# Antibody replacements at the surface of a DUF982 protein

The target was a DUF982 domain-containing protein from the Rhizobium/Agrobacterium group: MTSHVFDRPLFVRGKHFIQEICCLDDIVDFLEEWPEEKRDVAHVVMLRACRDAVVGQFPLSAVRKNFELFLKKNDMLASIEEFPFHQQSAGDRDIGGV

Starting antibody Fv, numbered sequentially along each chain: VH: QVQLQESGPGLVKPSETLSLTCTVSGFSESVNFDHWVRQAPGKGLEWLGVINDDGSTTYNTPFTSRLTISVDTSKNQFSLKLSSVTAADTAVYYCARQDFLESFHWGQGTLVTVSS VL: EIVLTQSPDFQSVTPKEKVTITCRASQSVSIFLHWYQQKPDQSPKLLIKHASILESGIPSRFSGSGSGTDFTLTINSLEAEDAATYYCQQTYSTPWTFGQGTKLEIK

In silico complex, binder last:
């Protein structure tokens, strides 16, 4: 079940951290936690895209690209350069999946 | 805003290939899926197929052997070729673009008549 | 293939009255149901997208509702210019499918 892993991760700007999105399941988890008051057409479209990708009826690359646009429209798309210089508690090189 | 315009010959002889081009103007960063739809005179709308973001195509079952949809990204165009046409293929042909977060953008349609 | 069934097929309506047209899908299409108006010799014109969102430039007398399998287009105060054929369309899955149409005429 590794066919749903992206070639490059996406990074989400959180309030106090940067979240790494590496696979389809990460996107689904993110969308299921999305605030109920913000759930609009874009949220529904993203969930449908994920569902269709699971069954091979929507390109995985398109899911990644659509999610990138979703993050960008919500001013949540981050890059690794935004990560503070300080080391992460999980390990000295963990940030890099990049 | 995105605008679409169909172009191509309005008259095609039976057994030949119907060939149309849809020219897209305007810009969207969105993933785009480009569709062809037709409407025979006095009939309803019939979806023909789509070309997806990754260049893959899906065709409606009756057309799988005769239909080719392609894209030319350098010209912002996508195309329809329907081979071995008969009078039953006489219709108004519409191109349409499906945007990720937006709605659908339709061309104005072009009538193609299949006649000797 | 998802079949869309509209009701009624035809309706003759007095101006200023409320008109309701329904569309039923053979299986759920979530919110991916859209409404079009088509006048003779014209292209279909998008009225309502994603079940309930009014397209820019469309008069506010038009509204849409529903999700899943049952959808409604409403015209709250019919104008003479609203005489047309109305279609629902689903984009939930390919092939895209359309309802058979509802023709409205003005009395």
């Amino acid at each position: 079940m590794t066919s749903h892993v992206f070639d490059r991760p996406l990074f989400v700007r959180g309030k106090h951290f940067i979240q790494e999105i590496c696979c389809l399941d990460d996107i689904v988890d993110f969308l299921e936690e999305w605030p109920e008051e913000k759930r609009d057409v874009a949220h529904v479209v993203m969930l449908r895209a994920c569902r269709d990708a699971v069954v091979g009826q929507f390109p995985l690359s398109a899911v990644r690209k659509n999610f990138e646009l979703f993050l960008k429209k919500n001013d949540m798309l981050a890059s690794i350069e935004e990560f503070p210089f300080h080391q992460q508690s999980a390990g000295d090189r963990d940030i890099g999946g990049v | 805003q995105v605008q679409l315009q169909e172009s191509g010959p309005g008259l095609v002889k039976p057994s030949e290939t119907l060939s149309l081009t849809c020219t897209v103007s305007g810009f969207s960063e969105s993933v785009n899926f480009d569709h062809w739809v037709r409407q025979a005179p006095g009939k309803g709308l019939e979806w023909l197929g789509v070309i997806n973001d990754d260049g893959s195509t899906t065709y409606n079952t009756p057309f799988t052997s005769r239909l080719t949809i392609s894209v030319d990204t350098s010209k912002n165009q996508f195309s329809l070729k329907l081979s071995s046409v008969t009078a039953a293929d006489t219709a108004v042909y519409y191109c349409a673009r499906q945007d990720f977060l937006e709605s659908f953008h339709w061309g104005q349609g072009t009538l193609v008549t299949v006649s000797s | 293939e998802i079949v869309l069934t509209q009701s009624p097929d035809f309706q003759s309506v007095t101006p200023k009255e409320k008109v309701t047209i329904t569309c039923r899908a053979s299986q759920s299409v979530s919110i991916f149901l859209h409404w079009y108006q088509q006048k003779p010799d014209q292209s279909p014109k998008l009225l309502i997208k994603h079940a309930s969102i009014l397209e820019s430039g469309i008069p506010s007398r038009f509204s849409g509702s529903g999700s899943g399998t049952d959808f409604t287009l409403t015209i709250n105060s019919l104008e003479a210019e609203d005489a047309a054929t109305y279609y629902c369309q689903q984009t939930y899955s390919t092939p895209w499918t359309f309802g058979q149409g509802t023709k409205l005429e003005i009395k």

All structures and binding effects here were computed, so experiments might show something different.

## Light CDR3 and heavy CDR2

The first mutant, light T91S, left the modelled interaction about the same and was not kept. Both residues hydrogen-bonded to target Arg48 through the backbone, which probably made the threonine methyl group dispensable.

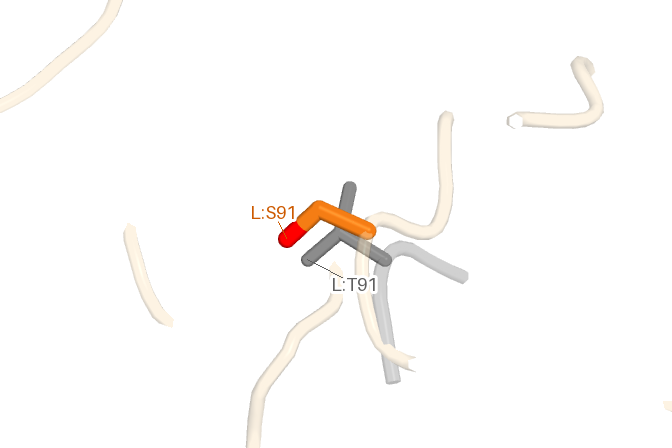
Light T91S, with no target residue near enough to draw; close-ups show old side chains in gray, new ones in orange and target residues in blue. Each close-up shows one of several predicted models, with close polar atoms joined by dashes; some don't hold up in repeat predictions, and the text doesn't count them.

Heavy N52Y, in CDR2, was computed to be favorable and was carried forward. The asparagine had no steady partner, whereas the tyrosine rested against target Phe58 and Pro59, loop residues whose rings suit an aromatic neighbor. Heavy Phe100 also gained contact with target Ala42.

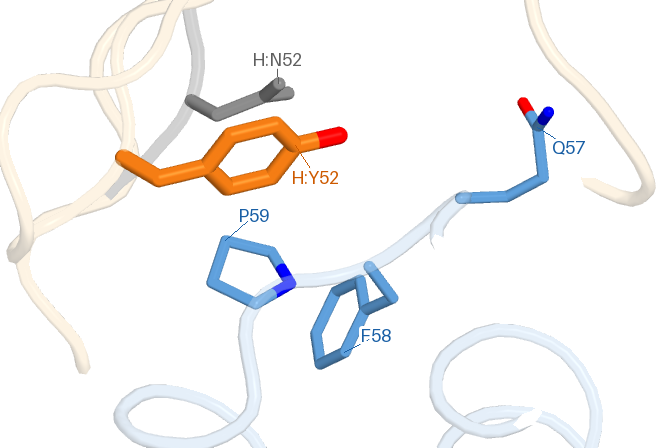
Heavy N52Y with target Gln57, Phe58 and Pro59.

## The target's helices and adjoining loop

With heavy L101V and light T91Y, both in CDR3 loops, the modelled interaction got much weaker. The shorter valine gave up leucine's packing against target Ala42, and heavy Phe100 lost target Met46. Light Tyr91, perhaps too bulky, lost the backbone hydrogen bond to target Arg48, although light Tyr92 formed one.

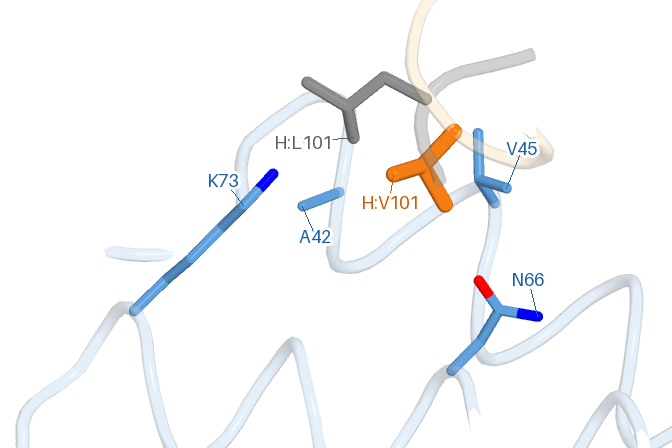
Heavy L101V with target Ala42, Val45, Asn66 and Lys73.

Heavy E29D/Y52D with light S30D was far inferior by the score. Heavy Asp29 lacked glutamate's salt bridge to target Lys72, and light position 30 stayed unengaged. Heavy Asp52 only grazed target Pro59, which heavy Asp54 also stopped packing against. Putting a charge beside this nonpolar patch plausibly contributed.

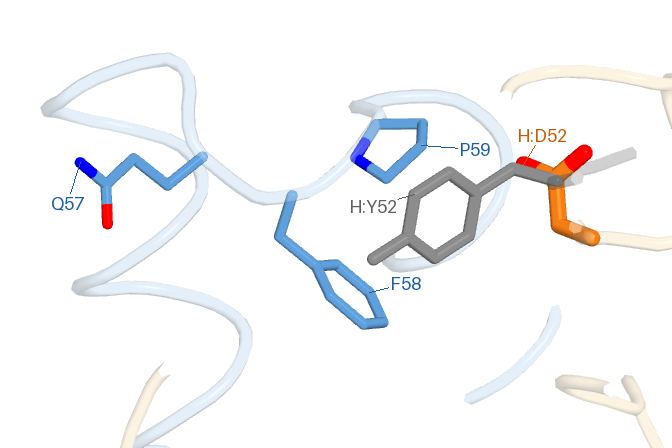
Heavy Y52D with target Gln57, Phe58 and Pro59.

Heavy E29W/E102W with light F32D was computed to be highly unfavorable. No reliable pose emerged, leaving the new contacts unknown. Heavy Glu29 and Glu102 had formed salt bridges with target Lys72 and Arg48, respectively, which tryptophan cannot do. Light Phe32 had covered target Val44, Val45 and Arg48, a role ill suited to aspartate.

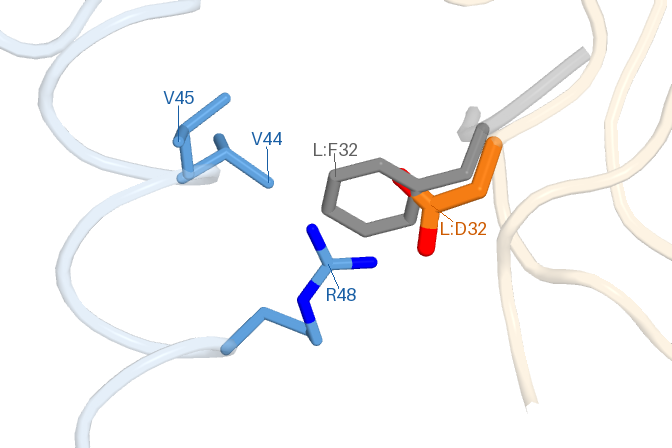
Light F32D laid onto the earlier design's pose, with target Val44, Val45 and Arg48.

Pairing heavy D53W with light H50W weakened the modelled interaction. Both CDR2 tryptophans found partners: heavy Trp53 lay against target Lys65, which aspartate had only brushed, and light Trp50 reached target Val45 as well as Val41. However, heavy Glu102 lost its salt bridge to target Arg48 and heavy Phe100 lost target Ala42, possibly outweighing the added packing.

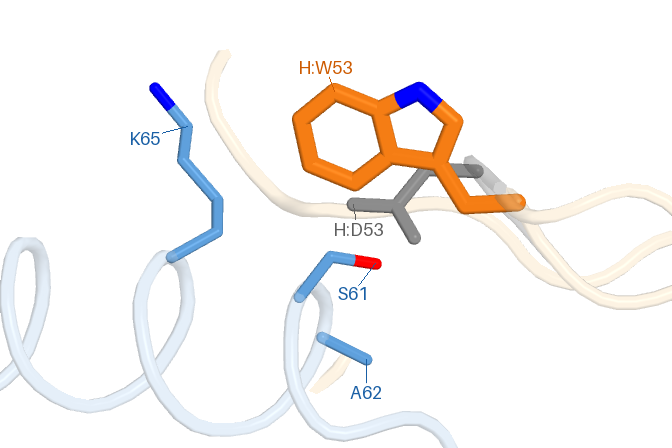
Heavy D53W with target Ser61, Ala62 and Lys65.

Heavy Y52S was inferior by the score to the best design so far, still the heavy N52Y mutant. Serine did not keep the contacts with target Phe58 and Pro59, and heavy Asp54 also lost that proline. This single replacement supported the value of a ring here.

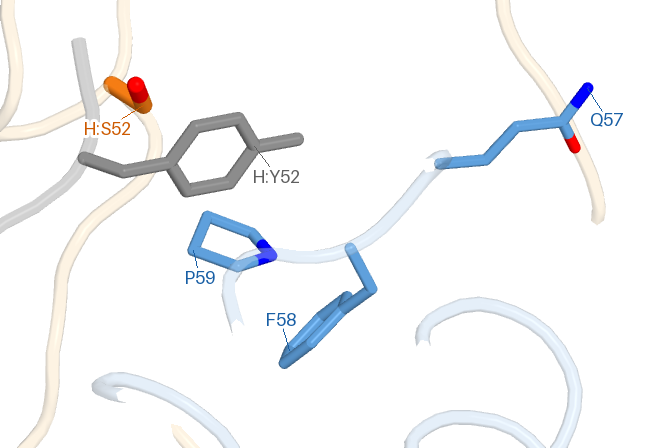
Heavy Y52S with target Gln57, Phe58 and Pro59.

The heavy D53Y/D54L/L101F mutant was computed to be unfavorable. Heavy Tyr53 remained as loosely engaged as the aspartate, heavy Leu54 lost target Pro59, and heavy Phe101 lost target Ala42. Contacts elsewhere shifted both ways, but none of the larger side chains found a snug fit.

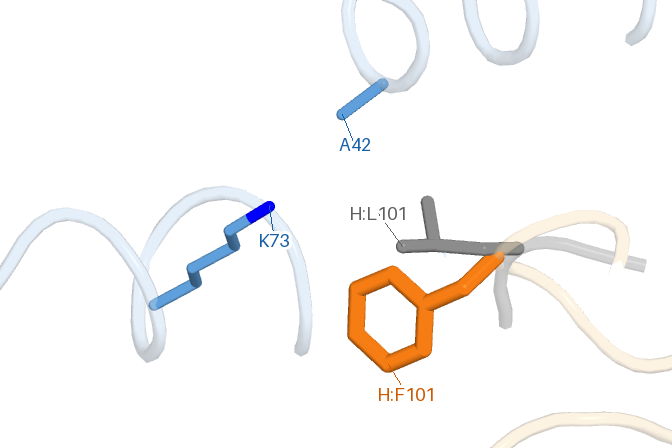
Heavy L101F with target Ala42 and Lys73.

## Light CDR3 and the charged patch

Light Y92D made the modelled interaction stronger and joined the best design so far. Tyrosine had packed against and hydrogen-bonded to target Arg51; aspartate formed a salt bridge and a backbone hydrogen bond with it. That polar pairing may have fitted better, though light Ile31 also gained packing against target Val41.

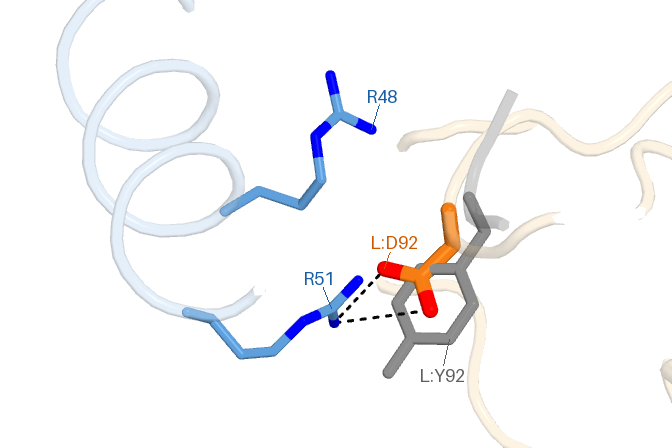
Light Y92D with target Arg48 and Arg51.

Light S30D/T94R was computed to be about neutral and was set aside. Light position 30 only skimmed target Val44, before and after. Light Arg94 made a salt bridge to target Asp52 where threonine had no partner, but the cost of taking the charges out of water may have offset it.

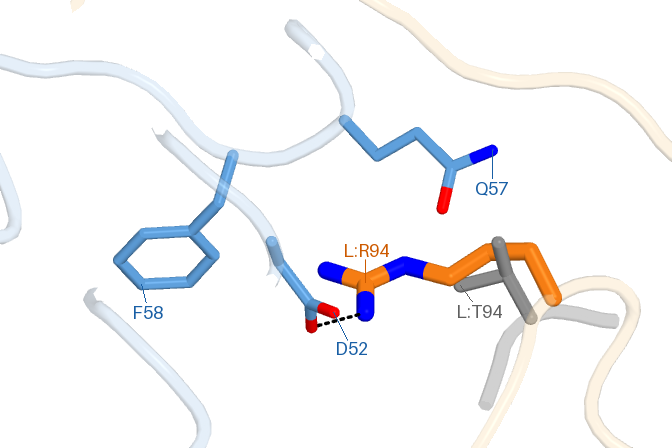
Light T94R with target Asp52, Gln57 and Phe58.

## The nonpolar patches

Heavy F100R with light I31F was far inferior by the score, and the complex could not be modelled with confidence. Heavy Phe100 had nestled among target Ala42, Met46, Asn66 and Leu69, a largely nonpolar site that seemed unsuited to arginine. Enlarging light Ile31, which had contacted target Val41 and Val44, could also have mattered.

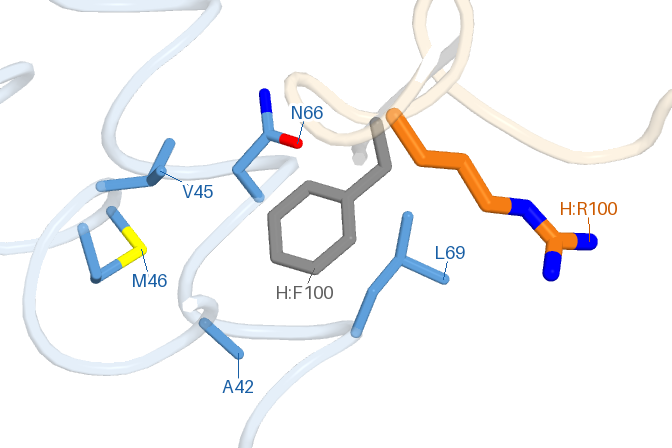
Heavy F100R with target Ala42, Val45, Met46, Asn66 and Leu69.

The modelled interaction got weaker with heavy Y52S/D54S. The tyrosine had covered target Phe58 and Pro59, and the aspartate had leaned on the same proline. Both serines scarcely reached it, suggesting that they were too small.

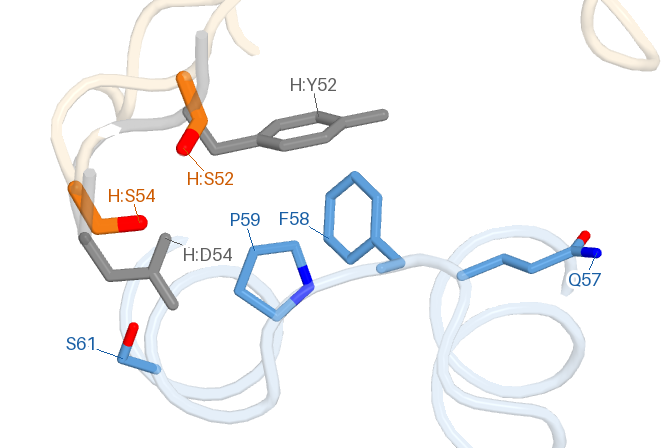
Heavy Y52S/D54S with target Gln57, Phe58, Pro59 and Ser61.

Heavy D54F/F100M/E102H was computed to be strongly unfavorable and gave no trustworthy pose. It replaced a partner of target Pro59, the ring beside target Met46 and the acid paired with target Arg48 all at once, so their effects could not be separated.

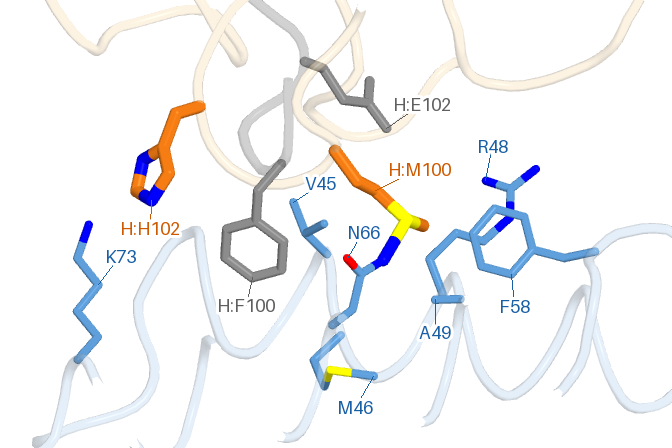
Heavy F100M/E102H with nearby target residues, including Val45, Met46, Arg48 and Asn66.

## Around the target's arginines

Heavy E102D with light T91N was superior by the score, and both replacements were kept. The shorter heavy Asp102 preserved the salt bridge to target Arg48, while light Asn91 retained the backbone hydrogen bond and added another hydrogen bond to that arginine. Heavy Leu101 also gained target Val45. A better-held arginine was a plausible explanation, but neither replacement was tested alone.

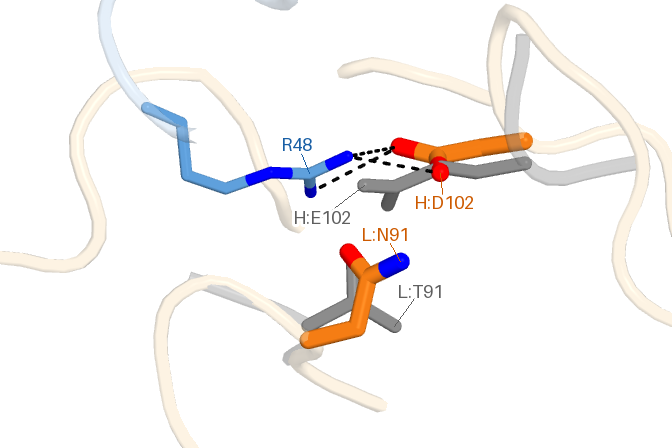
Light T91N and heavy E102D with target Arg48.

Heavy E29Q/F33M with light D92N was roughly level by the score and was not adopted. Heavy position 29 stayed marginal, and heavy Met33 kept target Phe58 but lost Ala62. Light Asn92 kept the backbone bond to target Arg51 and traded the salt bridge for a hydrogen bond, hinting that charge was not essential there.

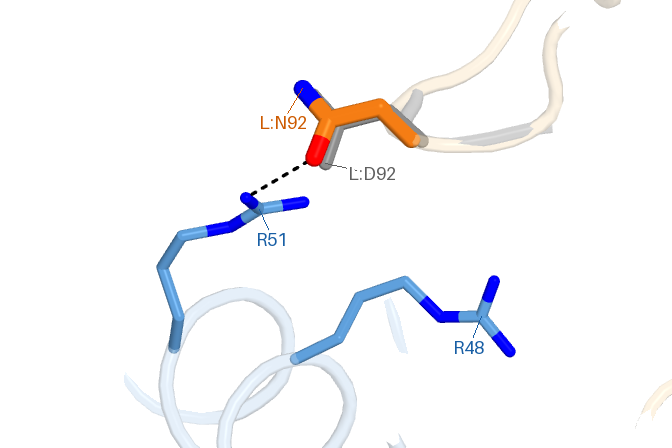
Light D92N with target Arg48 and Arg51.

Heavy Q98E, in CDR3, hardly changed the modelled interaction and was dropped. Glutamine had only brushed target Arg48, and glutamate made no lasting contact, so the added charge went without a target partner.

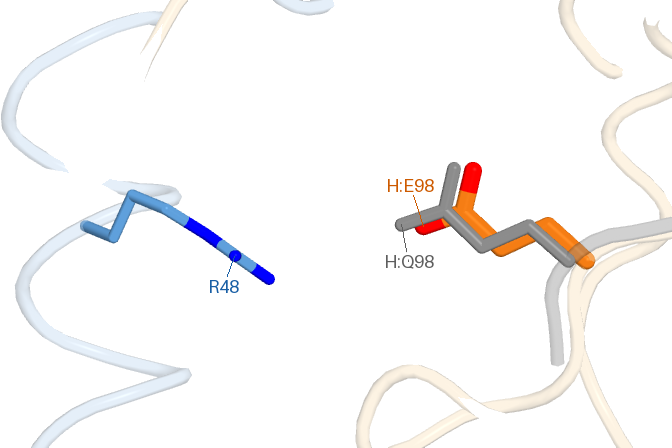
Heavy Q98E with target Arg48.

## Heavy CDR1 and the rim

On its own, heavy E29D was computed to be about neutral and was not retained. In this background, heavy Glu29 no longer bridged to target Lys72 and merely grazed target Lys65. Little seemed to be lost when the shorter aspartate fell out of contact.

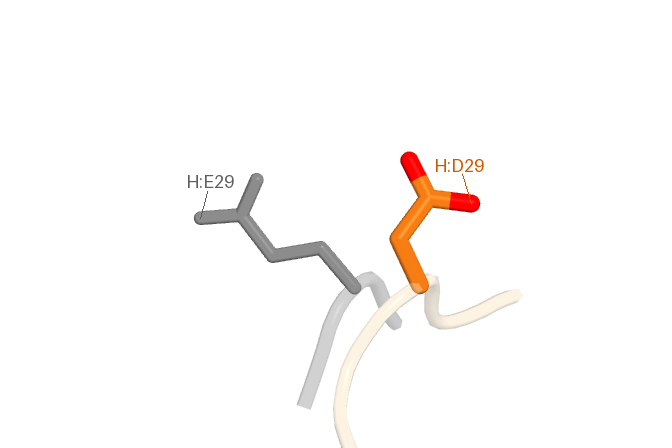
Heavy E29D, with no target residue near enough to draw.

With heavy F33A/S103D and light I53T, the modelled interaction got stronger, and all three were kept. None of the new residues made steady target contact, so their own contacts did not explain the gain. Heavy position 33 gave up target Phe58 and Ala62, and light position 53 gave up target Val41.

Elsewhere, heavy Glu29 and Ser30 settled against target Leu69, and that serine hydrogen-bonded to target Asn66, while heavy Val31 lost its packing against target Lys65. Heavy CDR1 may have shifted into a better fit, though no single replacement could be credited.

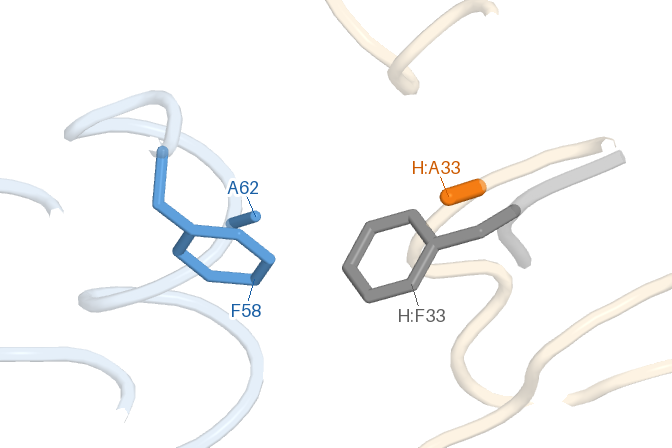
Heavy F33A with target Phe58 and Ala62.

## The whole interface

This last mutant was the best overall, carrying heavy F33A/N52Y/E102D/S103D and light I53T/T91N/Y92D. It was far superior to the start by the score, with a confidently predicted interface.

Final sequences: VH: QVQLQESGPGLVKPSETLSLTCTVSGFSESVNADHWVRQAPGKGLEWLGVIYDDGSTTYNTPFTSRLTISVDTSKNQFSLKLSSVTAADTAVYYCARQDFLDDFHWGQGTLVTVSS VL: EIVLTQSPDFQSVTPKEKVTITCRASQSVSIFLHWYQQKPDQSPKLLIKHASTLESGIPSRFSGSGSGTDFTLTINSLEAEDAATYYCQQNDSTPWTFGQGTKLEIK

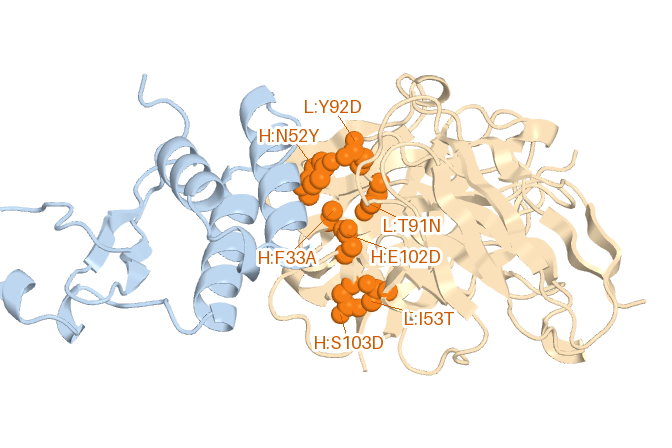
The final complex, with the target pale blue, the binder pale orange and side chains that differ from the start as orange spheres.

The predictions favored nonpolar cover for the target's helices: heavy Phe100 against target Met46 and Leu69, heavy Leu101 against target Ala42 and Val45, and light Ile31 and Phe32 across target Val41, Val44 and Val45. Beside target Phe58 and Pro59, they preferred an aromatic ring at heavy position 52.

The target's arginines were best matched by short acidic or amide side chains: heavy Asp102 and light Asn91 for Arg48, and light Asp92, or perhaps asparagine, for Arg51. The final model also paired heavy Asp53 with target Ser61 and Lys65, and heavy Ser30 and Asn32 with target Asn66.

The clearest predicted liability was shrinking heavy Tyr52. Mutants that replaced heavy Phe100, heavy Leu101 or light Phe32, removed the acid at heavy 53, 54 or 102, or put a ring at light 91 were also disfavored, though each carried several replacements. Added bulk or an extra salt bridge did not guarantee a stronger modelled interaction.